Shaping a nanobody against a Caulobacter monooxygenase

Our target is an antibiotic biosynthesis monooxygenase from an unclassified Caulobacter: METRVAIQAAFAPLPGQEAQVETVLRRMVGFTRAEPGCRRYDLFRTEAGFLLHEVYDDQAALEAHRAAGYFADYRRDIVPLLAWPITVTALAPLDAAAGNAAVDGVFGG

Our starting binder is a nanobody of 112 residues: EVQLVESGGGLVQAGGSLRLSCVASGITVSTAALAWYRQPPGNERDWVATIWKDKTYYADSVKGRFTVSRDNAKNTLYLQMNSLEPEDTATYYCWDKFNEIWGQGTLVTVSS

The site combines the target's helical residues Arg75, Arg76, Val79 and Pro80 with two stretches of loop, one carrying Leu14, Pro15 and Gln17, the other running from Leu82 through Ala83 and Trp84 to Pro85. Numbering is sequential along each chain and follows no antibody scheme. Every structure here is a computer model, and every effect on binding is predicted from those models, not measured. We compare each variant with the current lead, the best design up to that point.

We begin in the binder's CDR2 with Tyr57 to Trp, which is predicted to boost binding. The tyrosine rests against the target's Leu14 and Gln17, and tryptophan keeps the same partners. Its larger ring system probably covers this loop more fully. We carry Trp57 forward.

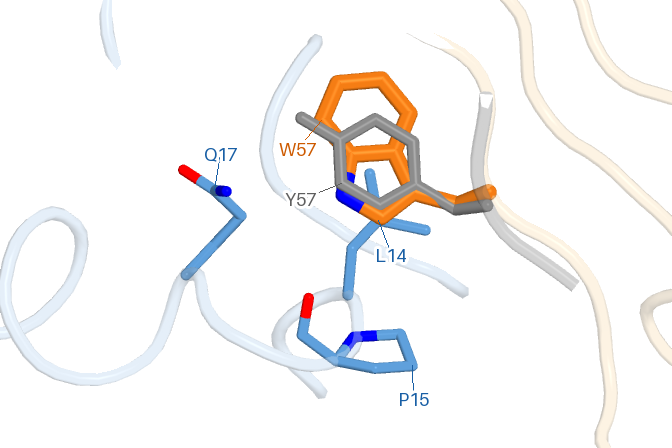
Tyr57 to Trp beside the target's Leu14, Pro15 and Gln17, with the old side chain gray, the new one orange and target residues blue. The close-ups each come from a single predicted structure, whose polar contacts are dashed; the text follows the consensus of the predictions, so the two can differ.

At the same position, Trp57 to Asn is predicted to diminish binding sharply. Where tryptophan lies against the target's Leu14 and Gln17, we now have a short polar amide, and the nanobody can no longer be placed reliably. The likely lesson is that this loop needs a broad surface to lean on.

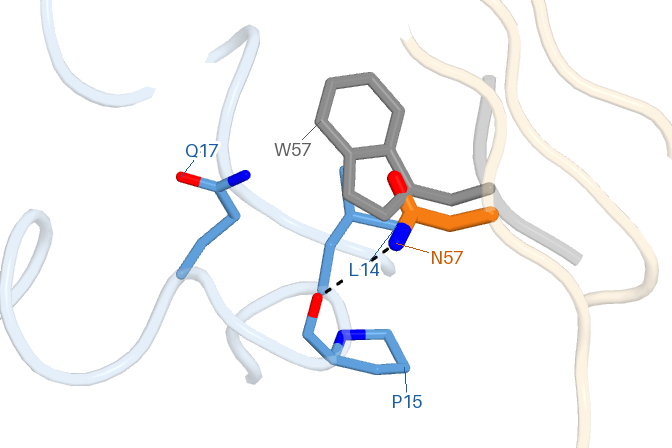
Trp57 to Asn, with the target's Leu14, Pro15 and Gln17.

Moving to CDR3, Lys97 to Trp brings a large drop in predicted binding. In the current lead, the lysine touches the target's Val79 and donates hydrogen bonds to the backbone of Pro80 and Leu82. With tryptophan, the model finds no convincing arrangement of the complex. A wide, rigid ring may simply not fit where a slender, flexible chain does.

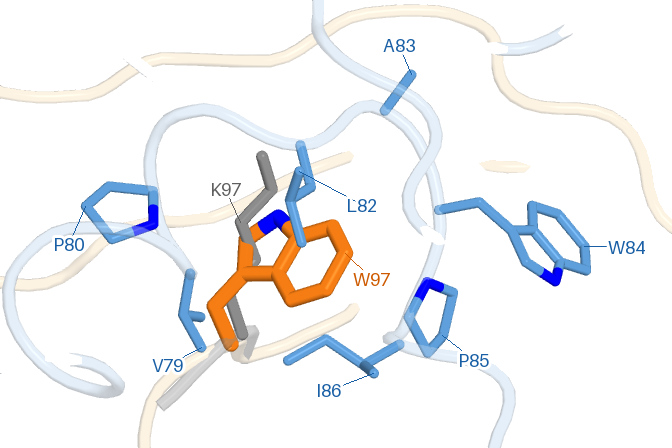
Lys97 to Trp, laid onto the earlier design's pose, near target residues including Val79, Pro80 and Leu82.

Next door, Phe98 to Glu is predicted to diminish binding greatly. Phenylalanine nestles against Arg76, Val79 and Pro80 on the target's helix, while glutamate hardly reaches them. You might expect an acid to do well near arginines, but this patch appears to favor nonpolar contact, which valine, proline and even the carbon stem of arginine can offer a ring.

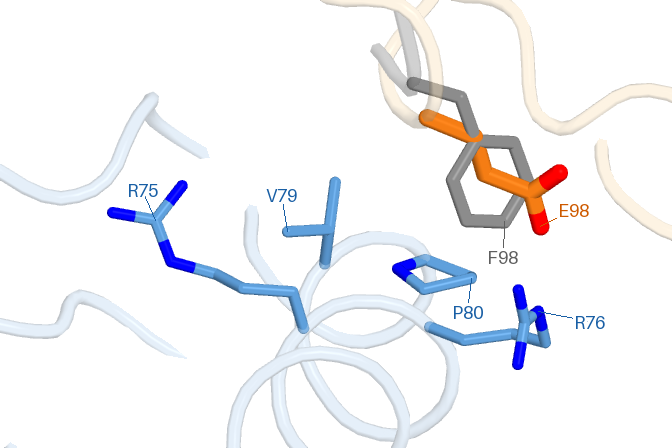
Phe98 to Glu, with the target's Arg75, Arg76, Val79 and Pro80.

Further along CDR3, we change Glu100 to Pro, and predicted binding improves. The glutamate forms a salt bridge with the target's Arg75, whereas proline makes no lasting contact, so the contacts don't explain the gain. Perhaps proline steadies the loop by restricting its backbone. This variant becomes the current lead.

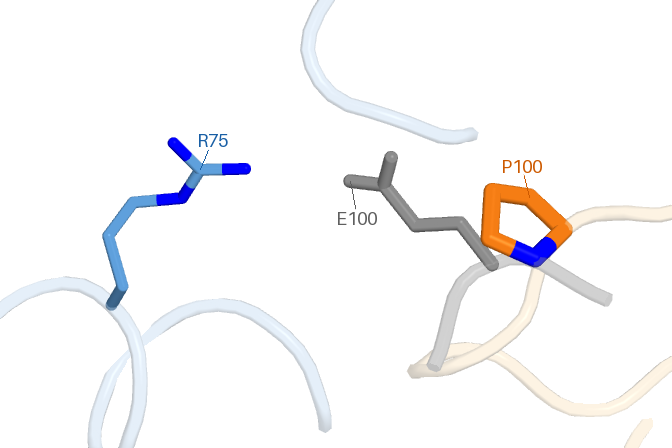
Glu100 to Pro, with the target's Arg75.

Back in CDR2, Thr50 to Leu is expected to diminish binding severely. Threonine sits against the target's Leu14, and with leucine the binder's placement becomes uncertain. Leucine seems a natural partner for another leucine, but it is longer than threonine and may crowd a spot already shared with the binder's Trp47 and Trp57.

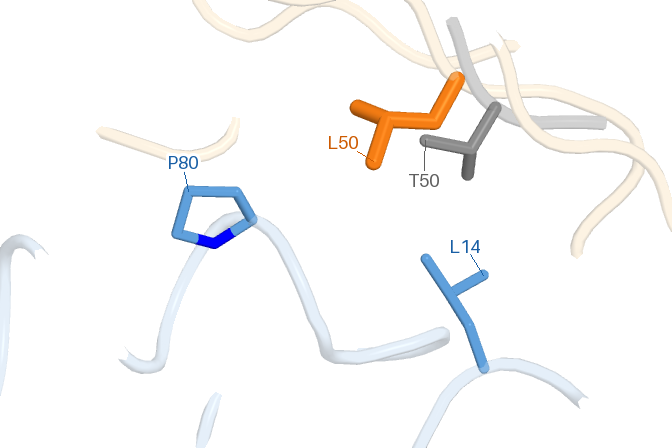
Thr50 to Leu, with the target's Leu14 and Pro80.

Trp57 to Asn now comes up again, this time with Pro100 in place, and predicted binding falls steeply. Without the ring that meets the target's Leu14 and Gln17, the model again yields no dependable complex. The gain in CDR3 evidently cannot make up for this loss in CDR2.

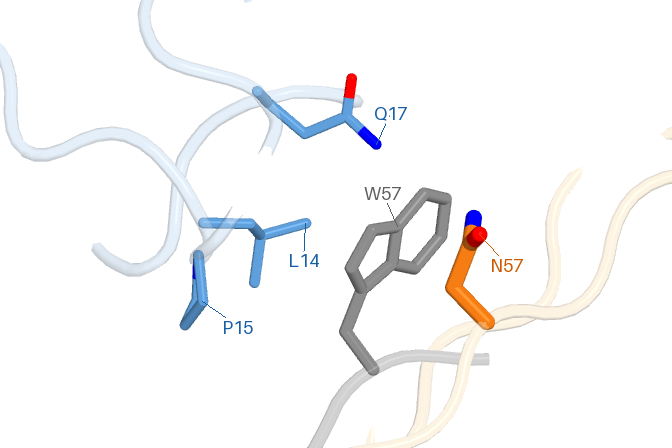
Trp57 to Asn, shown near the target's Leu14, Pro15 and Gln17.

Also in CDR2, Trp52 to Asn is predicted to diminish binding. Tryptophan lies against the target's Pro80, a familiar pairing of an aromatic face with a proline ring, and asparagine only grazes it. The binder's Lys97 also loses its hydrogen bond to the Pro80 backbone, which suggests that Trp52 helps hold this region in place. We keep the tryptophan.

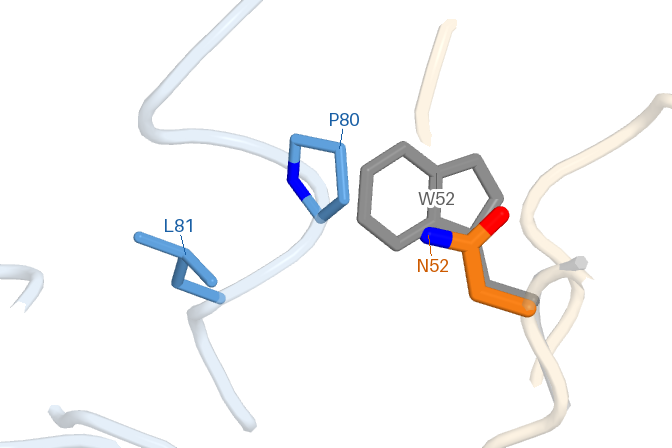
Trp52 to Asn, with the target's Pro80 and Leu81.

In CDR3, Trp95 to Leu is predicted to boost binding. Both side chains touch the target's Pro85, but new contacts appear nearby: the binder's Trp47 and Trp102 reach the target's Trp84, and the binder's Pro100 now meets Pro85. A smaller hydrophobic side chain plausibly lets its neighbors settle closer. Leu95 joins the current lead.

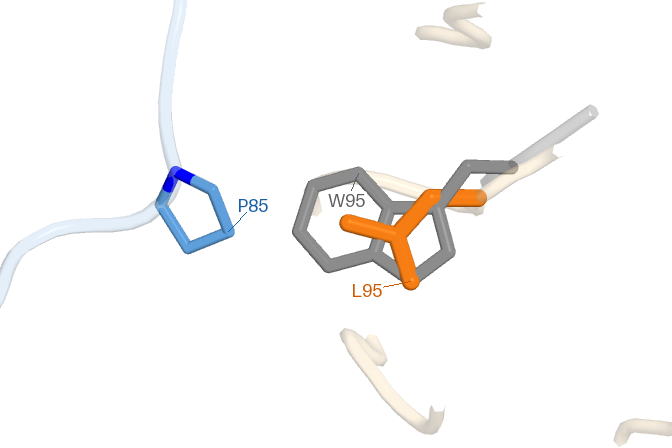
Trp95 to Leu, with the target's Pro85.

The next variant pairs Ala33 to Ser, in CDR1, with Leu95 to Asn, and together they diminish predicted binding. Serine retains alanine's contact with the target's Pro80, while asparagine lets go of Pro85. The binder's Lys97 gains contact with the target's Leu82 but loses its hydrogen bond to Pro80, and the binder's Trp57 parts from the target's Gln17. Both mutations put polar groups beside prolines, and we cannot say which does the harm.

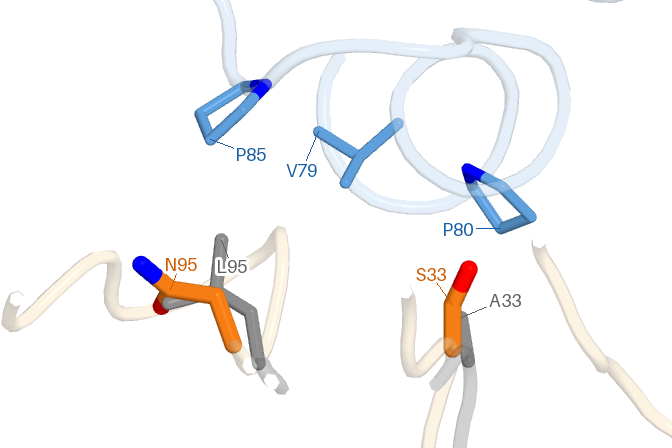
Ala33 to Ser and Leu95 to Asn, with the target's Val79, Pro80 and Pro85.

Combining Ala33 to Lys with Phe98 to Tyr is predicted to diminish binding drastically. In the current lead, both positions touch the target's Pro80, with the phenylalanine also covering Arg76 and Val79. The variant has no trustworthy placement to inspect, and by itself it cannot tell us which mutation is responsible.

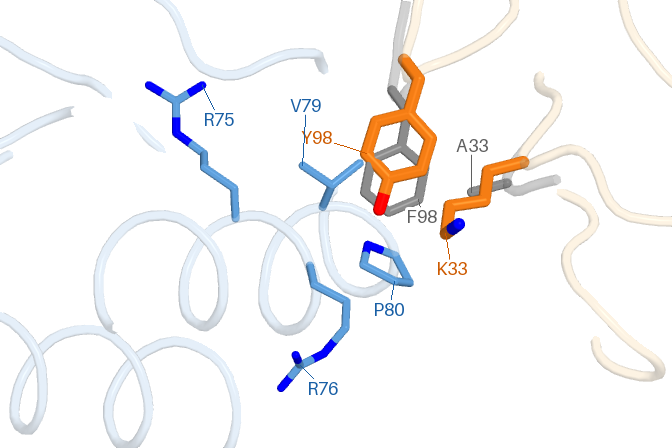
Ala33 to Lys and Phe98 to Tyr, with the target's Arg75, Arg76, Val79 and Pro80.

On its own, Phe98 to Tyr leaves predicted binding about the same. The ring keeps its contacts with the target's Arg76, Val79 and Pro80, and tyrosine adds a hydrogen bond to the Arg76 backbone, which may only repay the cost of shedding water. The current lead stands. We can now infer that Lys33 was the trouble in the previous variant, probably through its length or charge.

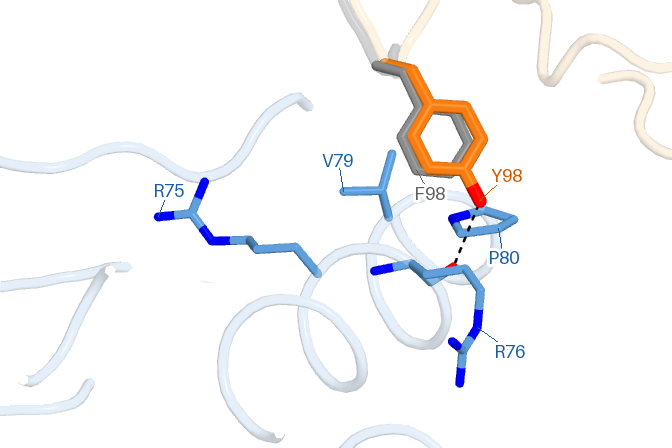
Phe98 to Tyr, with the target's Arg75, Arg76, Val79 and Pro80.

With Phe98 to Lys, predicted binding is far weaker. Of the helical patch that the ring covers, lysine merely brushes the target's Pro80, and the whole nanobody shifts. Its Trp47 and Trp52 pick up the target's Pro85 and Leu14, respectively, and its Thr50 hydrogen bonds to the target's Ala83 backbone. But its Ala33 leaves Pro80, and its Tyr37 loses both a hydrogen bond to Ala83 and contact with Trp84. Neither charge, it seems, can replace the ring.

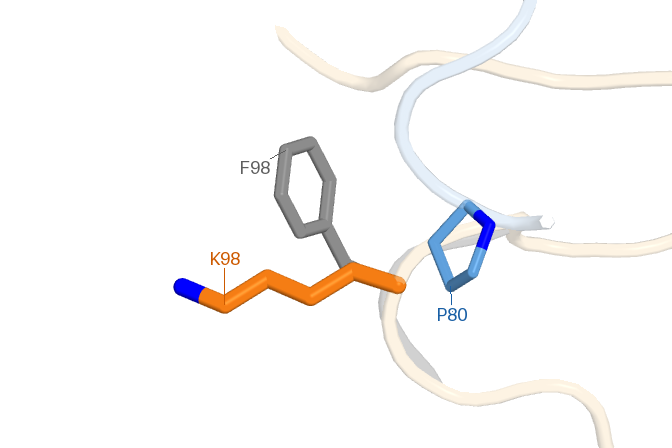
Phe98 to Lys, with the old binder laid onto the new pose beside the target's Pro80.

Now we pair Lys97 to Met with Phe98 to Tyr, and this is predicted to boost binding. Methionine gives up lysine's hydrogen bonds to the target's Pro80 and Leu82 and lies against Trp84 and Pro85 instead. Tyrosine again covers the helix and bonds to the Arg76 backbone. Since tyrosine alone makes little difference, the gain probably comes from methionine, by itself or in concert with it. Methionine is flexible like lysine but uncharged, which should suit these nonpolar rings. We carry both mutations forward.

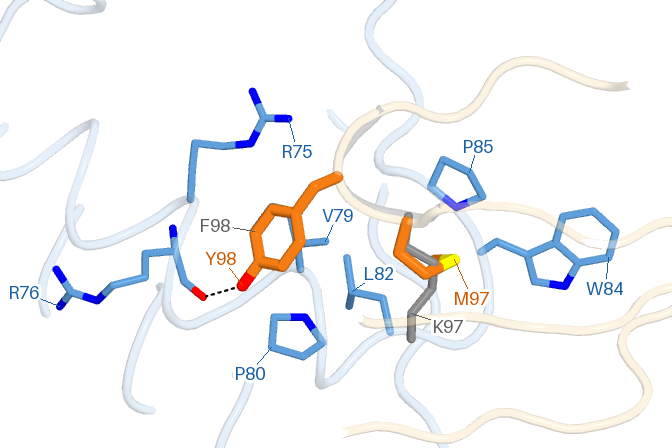
Lys97 to Met and Phe98 to Tyr, with target residues including Arg76, Pro80, Leu82, Trp84 and Pro85.

Leu95 to Ile together with Tyr98 to His is predicted to diminish binding. Isoleucine, which branches closer to the backbone, fails to keep leucine's contact with the target's Pro85. The smaller histidine ring still meets the target's Val79 and Pro80 but loses Arg76, hydrogen bond included. Either loss could matter, and we keep neither mutation.

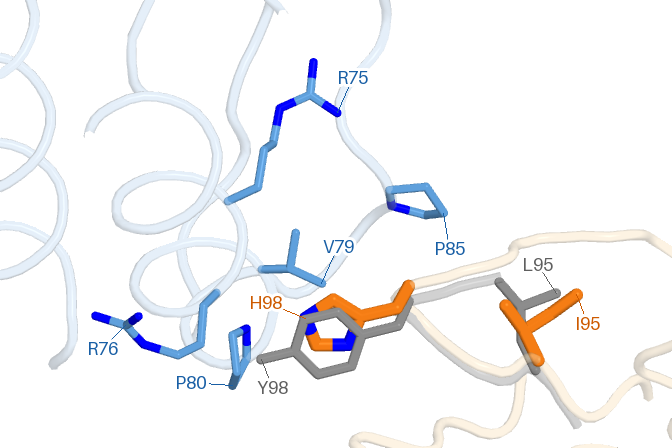
Leu95 to Ile and Tyr98 to His, with target residues including Arg76, Val79, Pro80 and Pro85.

In CDR1, Ala33 to Phe causes a large fall in predicted binding. The ring reaches the target's Val79 as well as Pro80, yet the binder's Trp57 loses the target's Gln17, and its Tyr98 no longer rests against Arg76. Extra bulk here seems to wedge the surfaces apart elsewhere, so alanine stays.

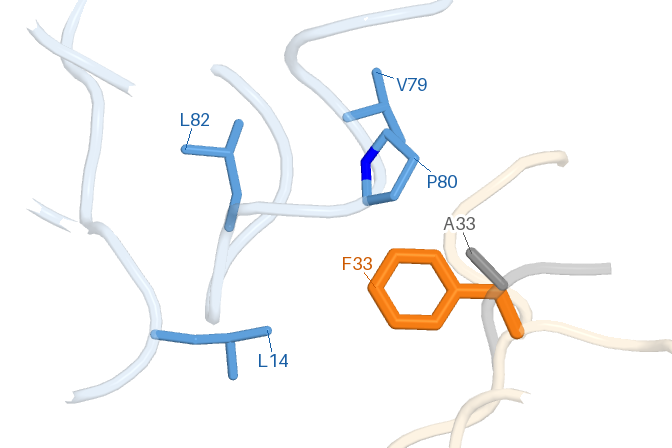
Ala33 to Phe, with the target's Leu14, Val79, Pro80 and Leu82.

The best design overall therefore carries Tyr57 to Trp, Trp95 to Leu, Lys97 to Met, Phe98 to Tyr and Glu100 to Pro. Its interface is modelled with confidence, and it is predicted to bind far better than the start. Here is its sequence: EVQLVESGGGLVQAGGSLRLSCVASGITVSTAALAWYRQPPGNERDWVATIWKDKTWYADSVKGRFTVSRDNAKNTLYLQMNSLEPEDTATYYCLDMYNPIWGQGTLVTVSS

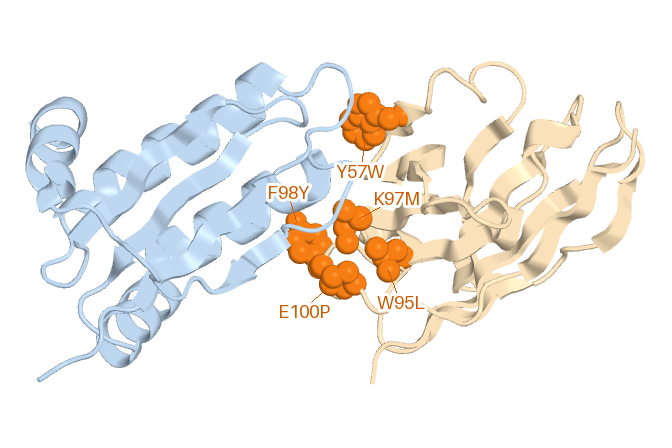
The whole final complex, with the target pale blue, the binder pale orange and side chains that differ from the start as orange spheres.

So what does this target want? The predictions favor a largely nonpolar binder surface with carefully sized side chains. That means tryptophan at 57 over the target's Leu14 loop, tryptophan at 52 against Pro80, and phenylalanine or tyrosine at 98 along the helix. Around the target's Trp84 and Pro85, they favor leucine at 95, flexible methionine at 97 and proline at 100. The binder's framework residues Tyr37, Arg45, Trp47 and Trp102 also gather around Trp84, with Tyr37 bonding to the target's Ala83 backbone, although none of these was varied.

The predictions also favor keeping the binder's Ala33 and Thr50 small. They argue against tryptophan at 97, either charge at 98, and trading the rings at 52 or 57 for a short polar side chain. At this site, close nonpolar fit appears to count for more than keeping a salt bridge or adding a hydrogen bond.